# A minibinder against a secreted Streptomyces protein

The binder covered a surface where several loops meet neighboring strands on the target, a secreted protein from Streptomyces. The strands offered polar and charged side chains, while the loops displayed proline, tryptophan, valine and stretches of exposed backbone.

Target sequence: MGGTTLAATGEASAASYRCTTSKHSIDDPSYSGPWADNWDVTTKLCAKRSGSYVYAYAKVTWDGPVYAQCDDEGMFDKAHFKLQIKRSKSGKDPVKVSKKYYGIESRLENSDANCNYNNSYKTGTVKWKAGSAKAVADGYLALNWNSDGRGYRHTNFSSSPRA

Starting binder, a 69-residue minibinder: KRSYAGMSDKEKALAQFEDALDWLLKGGKISKKEKKAIMKLAKKQVKIKSLKEFQLMAMDTIDKLMALN

The binder met this surface with its N-terminal loop and its first and third helices. All structures and effects described here were computed, not measured. Each mutant was built from, and compared with, the best design up to that point, called the working design.

## The target's loops around W35 and V66

With S3->Y and Q16->Y installed, the binder was predicted to be far inferior. Binder S3 had hydrogen-bonded to target D40, while binder Q16 lay against target A36 and P65 and hydrogen-bonded to the V66 backbone. No reliable bound structure emerged. Either tyrosine may have been too bulky.

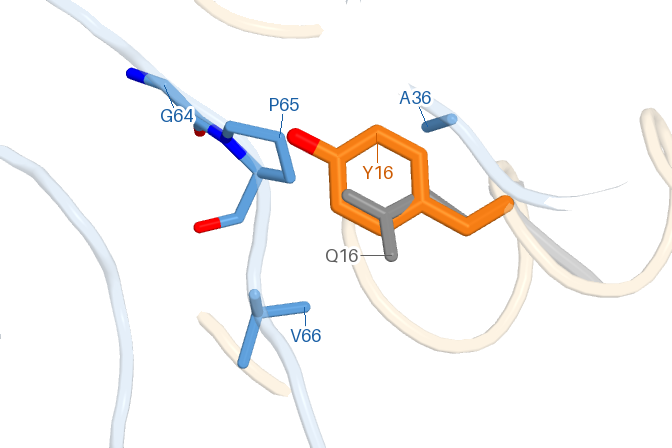
Q16->Y laid onto the earlier design's pose near target A36, G64, P65 and V66, with the old side chain gray, the new one orange and target residues blue. Only one of the repeated predictions is pictured each time, with dashes for its possible hydrogen bonds; some don't hold up in repeat predictions, and the text doesn't count them.

In the K12->P mutant, modelled binding was much weaker than in the working design. Binder K12 had formed a salt bridge with target D63, hydrogen-bonded to the G64 backbone, N116 and N118, and rested against P65, V66 and N116. Proline can supply none of those polar bonds and may also have distorted the first helix. The mutant could not be placed with confidence.

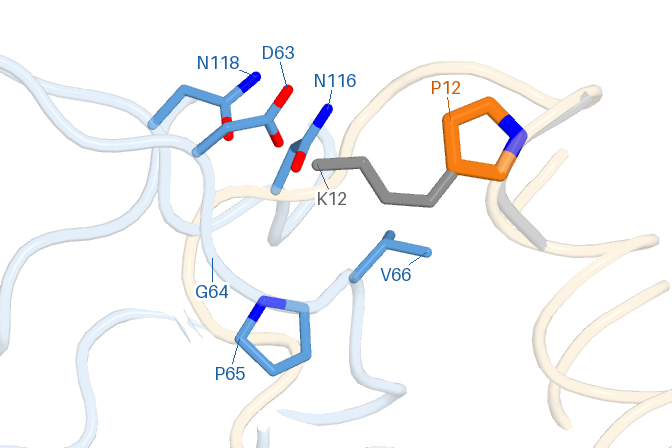
K12->P laid onto the earlier design's pose, with target D63, G64, P65, V66, N116 and N118.

Together, D19->N, Q55->L, L56->Y and M66->F were expected to weaken binding greatly. Binder D19 and L56 had only grazed target P34 and A68, respectively, and binder M66 had rested on P34. Binder Q55 had hydrogen-bonded to the target's V66 backbone, which a leucine side chain cannot do. Without a dependable pose, however, no one substitution could be blamed.

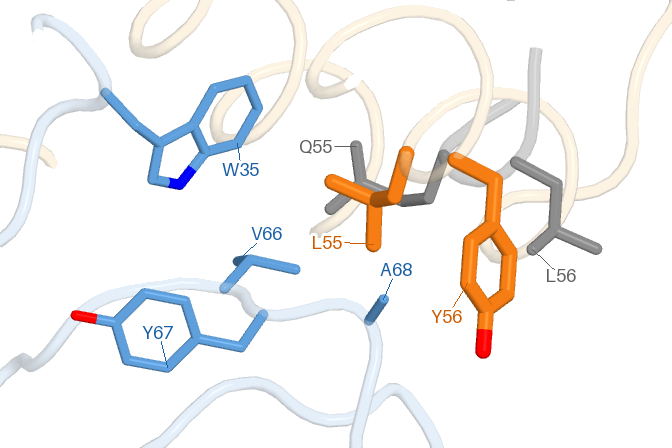
Q55->L and L56->Y beside target W35, V66, Y67 and A68.

When the binder carried A20->I and L51->N, its predicted affinity fell sharply. Binder A20 had sat against target P34 and W35, and binder L51 against target N114. The binding mode became uncertain, perhaps because isoleucine crowded the rings or because asparagine offered less nonpolar surface than leucine.

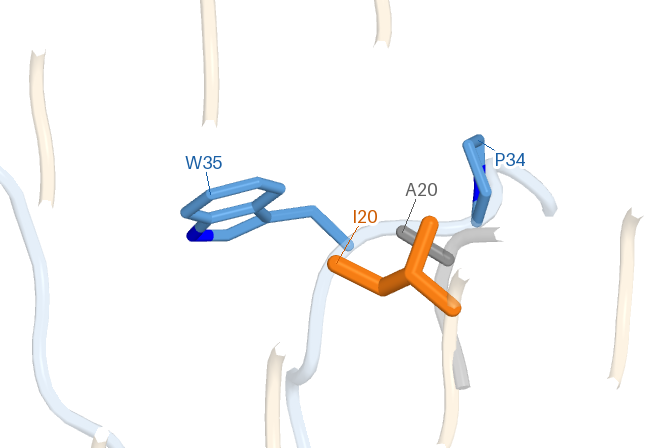
A20->I beside target P34 and W35.

Introducing K12->T and D19->I gave a much weaker computed complex. Threonine is uncharged and too short to reproduce the binder lysine's bonds to target D63 and its neighbors. That was a plausible cause, although no convincing pose formed and the change at the peripheral binder D19 could also have contributed.

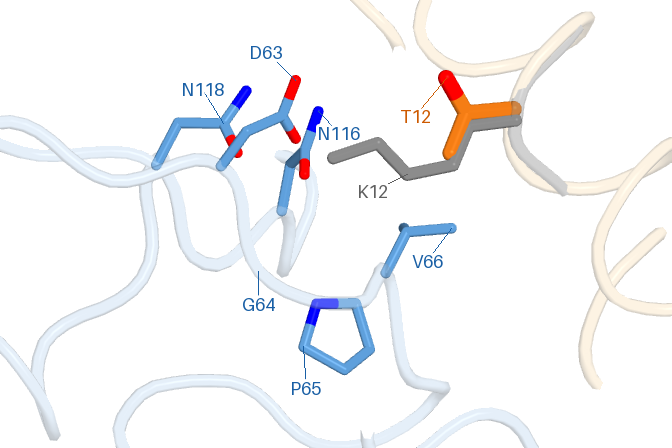
K12->T laid onto the earlier design's pose, with target D63, G64, P65, V66, N116 and N118.

## The flanks at target P34 and N114

With A5->I, W23->N, L51->I and Q55->N installed, the binder was predicted to be superior. Binder I5 kept the alanine's contact with target D63 and also reached D40. Binder W23 had lain along target S32, G33 and P34, hydrogen-bonding to the backbone of the first two, whereas N23 touched P34 and bonded to its backbone. Binder I51 stayed on target N114, and binder N55 leaned on target V66, giving up the glutamine's backbone hydrogen bond and A68 contact.

Elsewhere, binder Q16 moved from target A36 to W35, and binder L24 and K52 picked up target P34 and C115, respectively. Binder D9 lost its hydrogen bond to target N116, and binder K12 its contact with V66. This suggested a modest reseating that could not be credited to any single substitution. All four were carried forward.

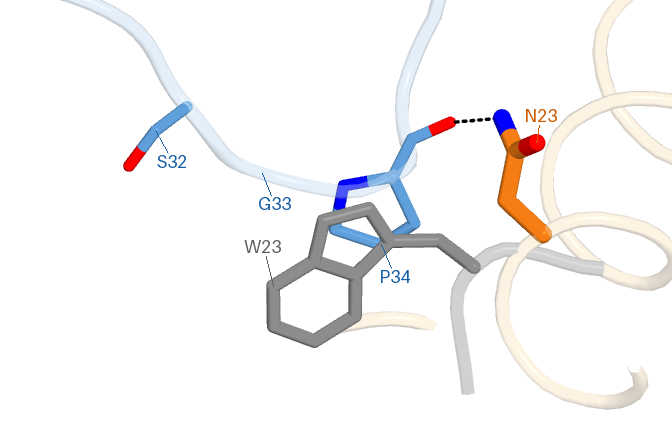
W23->N beside target S32, G33 and P34.

In the mutant with F17->Y and K52->L, modelled binding was stronger than in the working design. Binder F17 had only brushed target W35, whereas the tyrosine settled against it. Binder L52 kept the lysine's contact with target C115 and added N114. Both substitutions joined the working design.

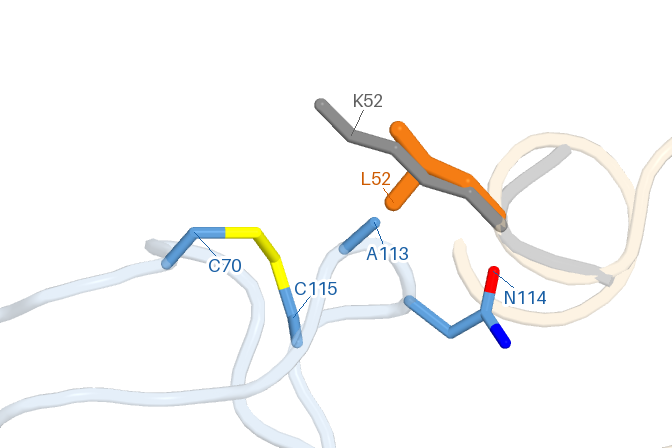
K52->L beside target C70, A113, N114 and C115.

The reversal L52->K was expected to make binding neither stronger nor weaker. The binder's lysine touched target C115 but not N114, so that extra contact seemed dispensable. Because this mutant retained Y17, it pointed to the tyrosine as the likelier source of the preceding gain. The working design kept L52.

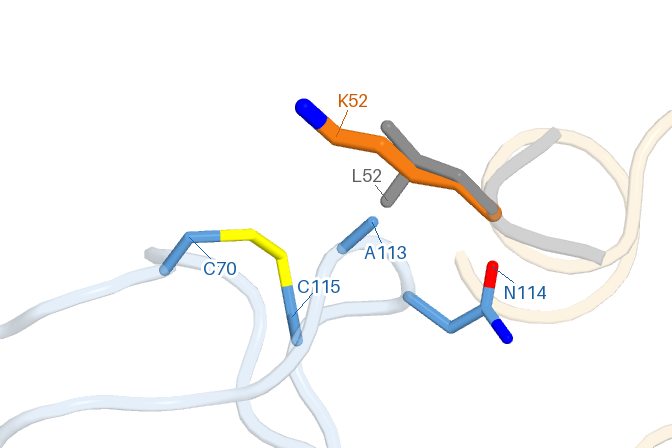
L52->K beside target C70, A113, N114 and C115.

When the binder carried M66->E, its predicted affinity held about steady. Glutamate rested on target P34 as methionine had, although binder K12 lost its hydrogen bond to target N118. The side chain's methylene groups probably sufficed against the proline, with the charge left toward solvent. M66 was retained.

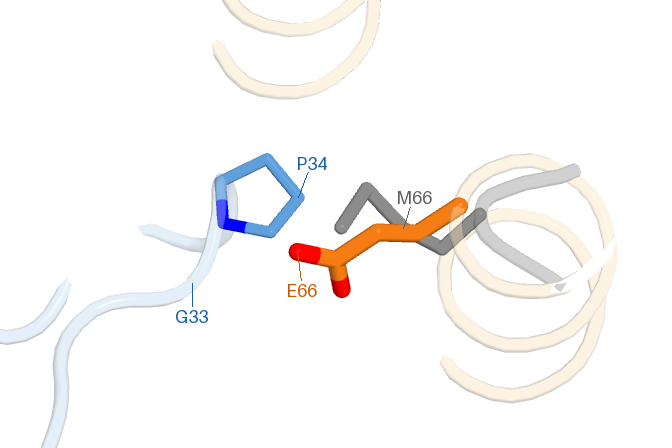
M66->E beside target G33 and P34.

## The target's strands and the face of W35

Introducing R2->Y and A20->V made the computed complex far weaker. Binder R2 had hydrogen-bonded to target N38 through its backbone, which tyrosine could in principle also do. Binder A20 had lain against target W35, and once again a branched replacement coincided with an unresolved pose. Crowding was plausible, but neither mutant had changed position 20 alone.

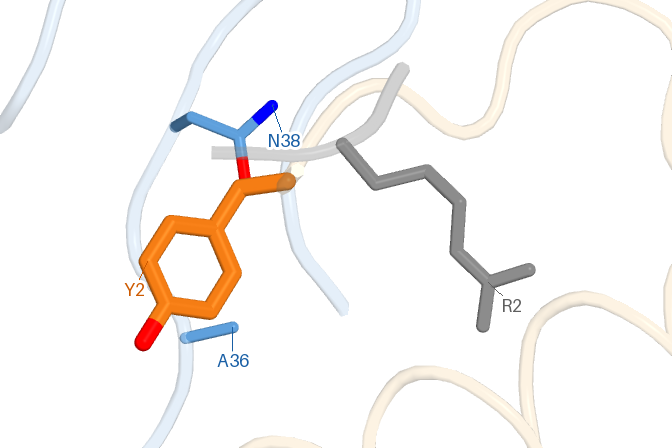
R2->Y beside target A36 and N38.

With K12->H and L24->V installed, the binder was predicted to be greatly inferior. Binder V24 still touched target P34, but H12 merely skimmed target N116, without the lysine's salt bridge to D63 or its hydrogen bonds. The binder's N-terminal loop also let go, with K1, R2 and S3 losing contacts to target D27, N38 and D40, respectively. Histidine, shorter and mostly neutral, was the likelier cause, though it was not tested alone.

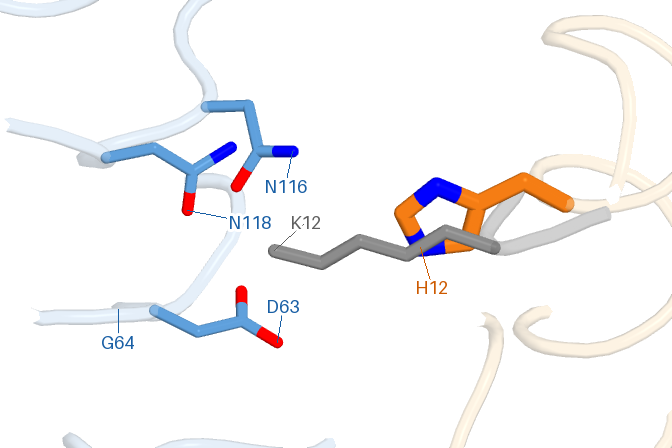
K12->H beside target D63, G64, N116 and N118.

In the A58->D mutant, modelled binding was much weaker than in the working design. Binder A58 had lain against target W35, and the aspartate left no trustworthy pose. A larger, charged group probably fitted poorly so close to the indole ring, where it would have had to shed water.

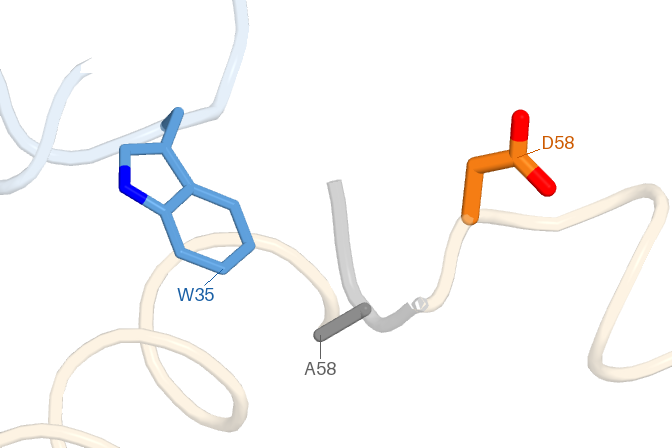
A58->D laid onto the earlier design's pose, with target W35.

The combination of K12->I, L24->V, L56->A and A58->L was expected to weaken binding severely. It removed the binder's charge facing target D63, shortened side chains near target P34 and A68, and added bulk beside target W35. No credible complex was found, and the effects could not be separated, but the result matched the earlier changes at binder positions 12 and 58.

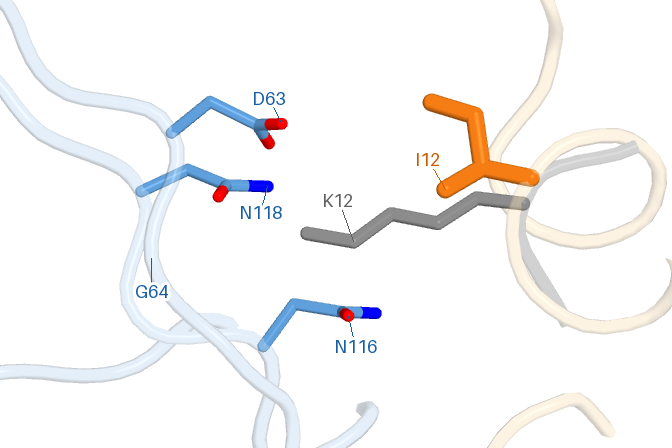
K12->I laid onto the earlier design's pose, with target D63, G64, N116 and N118.

When the binder carried Q16->L, its predicted affinity rose. The glutamine had been resting on target W35, no longer hydrogen-bonded to V66, and leucine contacted both residues. A medium-sized nonpolar side chain apparently suited this hydrophobic gap. The gain came even though binder D9 and K12 lost hydrogen bonds to target N114 and N118, respectively, and binder Y17 lost its packing against W35. L16 entered the working design.

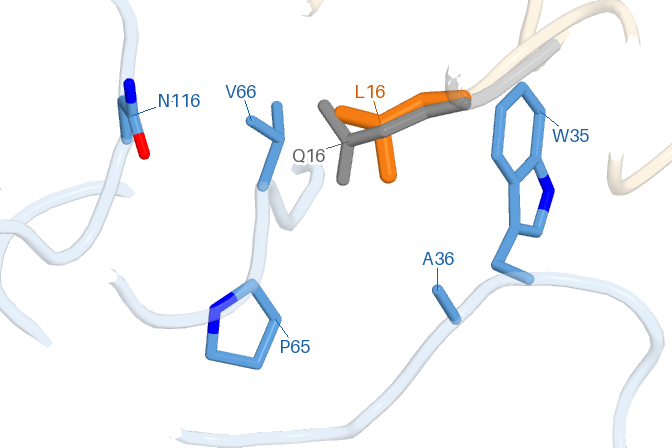
Q16->L beside target W35, A36, P65, V66 and N116.

Introducing S3->K gave a far weaker computed complex. The binder's serine had hydrogen-bonded to target D40, whereas lysine only lay against it and formed no salt bridge despite the opposite charge. Binder A20 also lost contact with target P34. Like the earlier tyrosine, lysine may have been too large for a spot suited to a short hydrogen-bonding group.

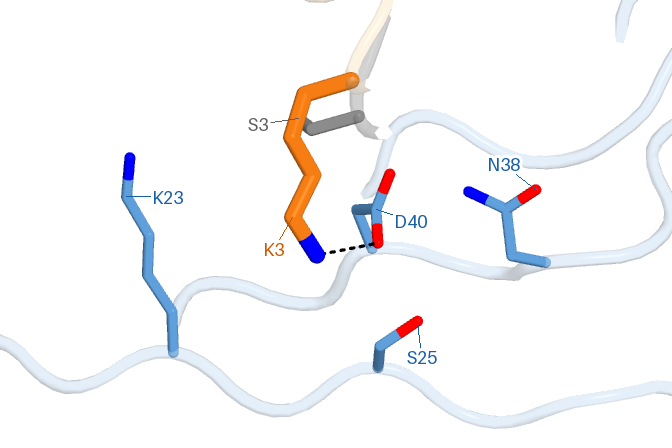
S3->K beside target K23, S25, N38 and D40.

With L24->G and A58->M installed, the binder was predicted to be markedly inferior. Binder G24 made no consistent contact where leucine had covered target P34, and glycine may also have loosened the helix. Binder M58 pressed against target W35, which the alanine by then only grazed. That added contact either failed to compensate or itself caused crowding.

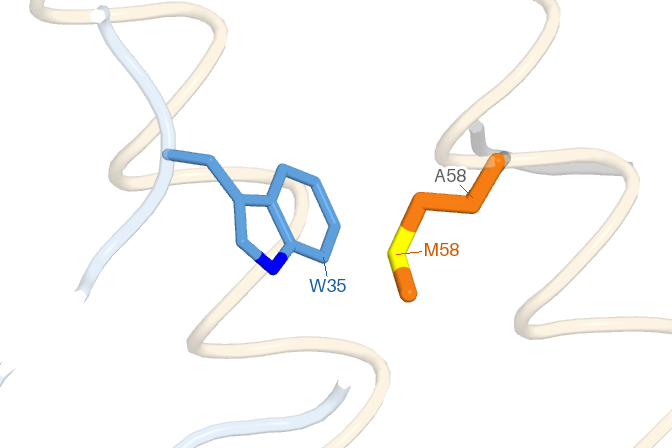
A58->M beside target W35.

## What the target wants from a binder

The best design carried A5->I, Q16->L, F17->Y, W23->N, L51->I, K52->L and Q55->N. It had a confidently modelled interface and was predicted to bind far better than the starting design.

Final binder: KRSYIGMSDKEKALALYEDALDNLLKGGKISKKEKKAIMKLAKKQVKIKSILEFNLMAMDTIDKLMALN

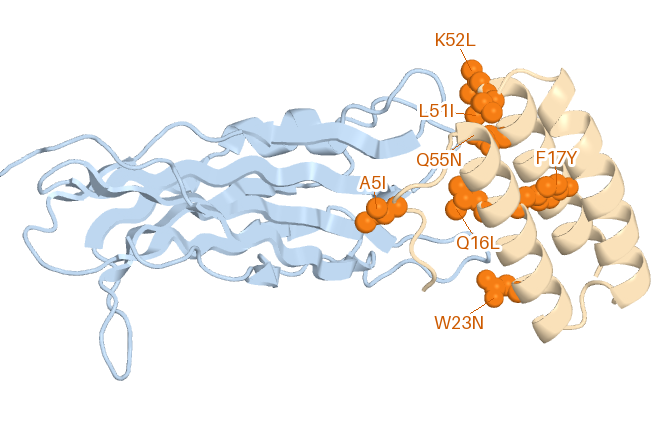
The whole final complex, with the target pale blue, the binder pale orange and side chains that differ from the start shown as orange spheres.

The predictions favored precise polar anchors: a long, positive lysine at binder position 12, reaching target D63, the G64 backbone and N116, and a small serine at position 3, bonded to target D40. Beside these, they favored nonpolar cover for target P34, W35 and V66. Leucine at binder position 16 gave the clearest individual gain, in a patch that also included binder A20, L24, M59 and I62.

Binder Y17 probably helped, although its packing on target W35 did not persist, and I5, N23, I51 and N55 were supported only as a group. The flanks were more forgiving, accepting leucine or lysine at binder position 52 and methionine or glutamate at 66.

The predictions argued against replacing binder K12, enlarging S3 or placing aspartate at position 58 beside target W35. More tentatively, since the evidence came from combined substitutions, they discouraged added bulk at binder positions 20 and 58 and a smaller side chain at 24.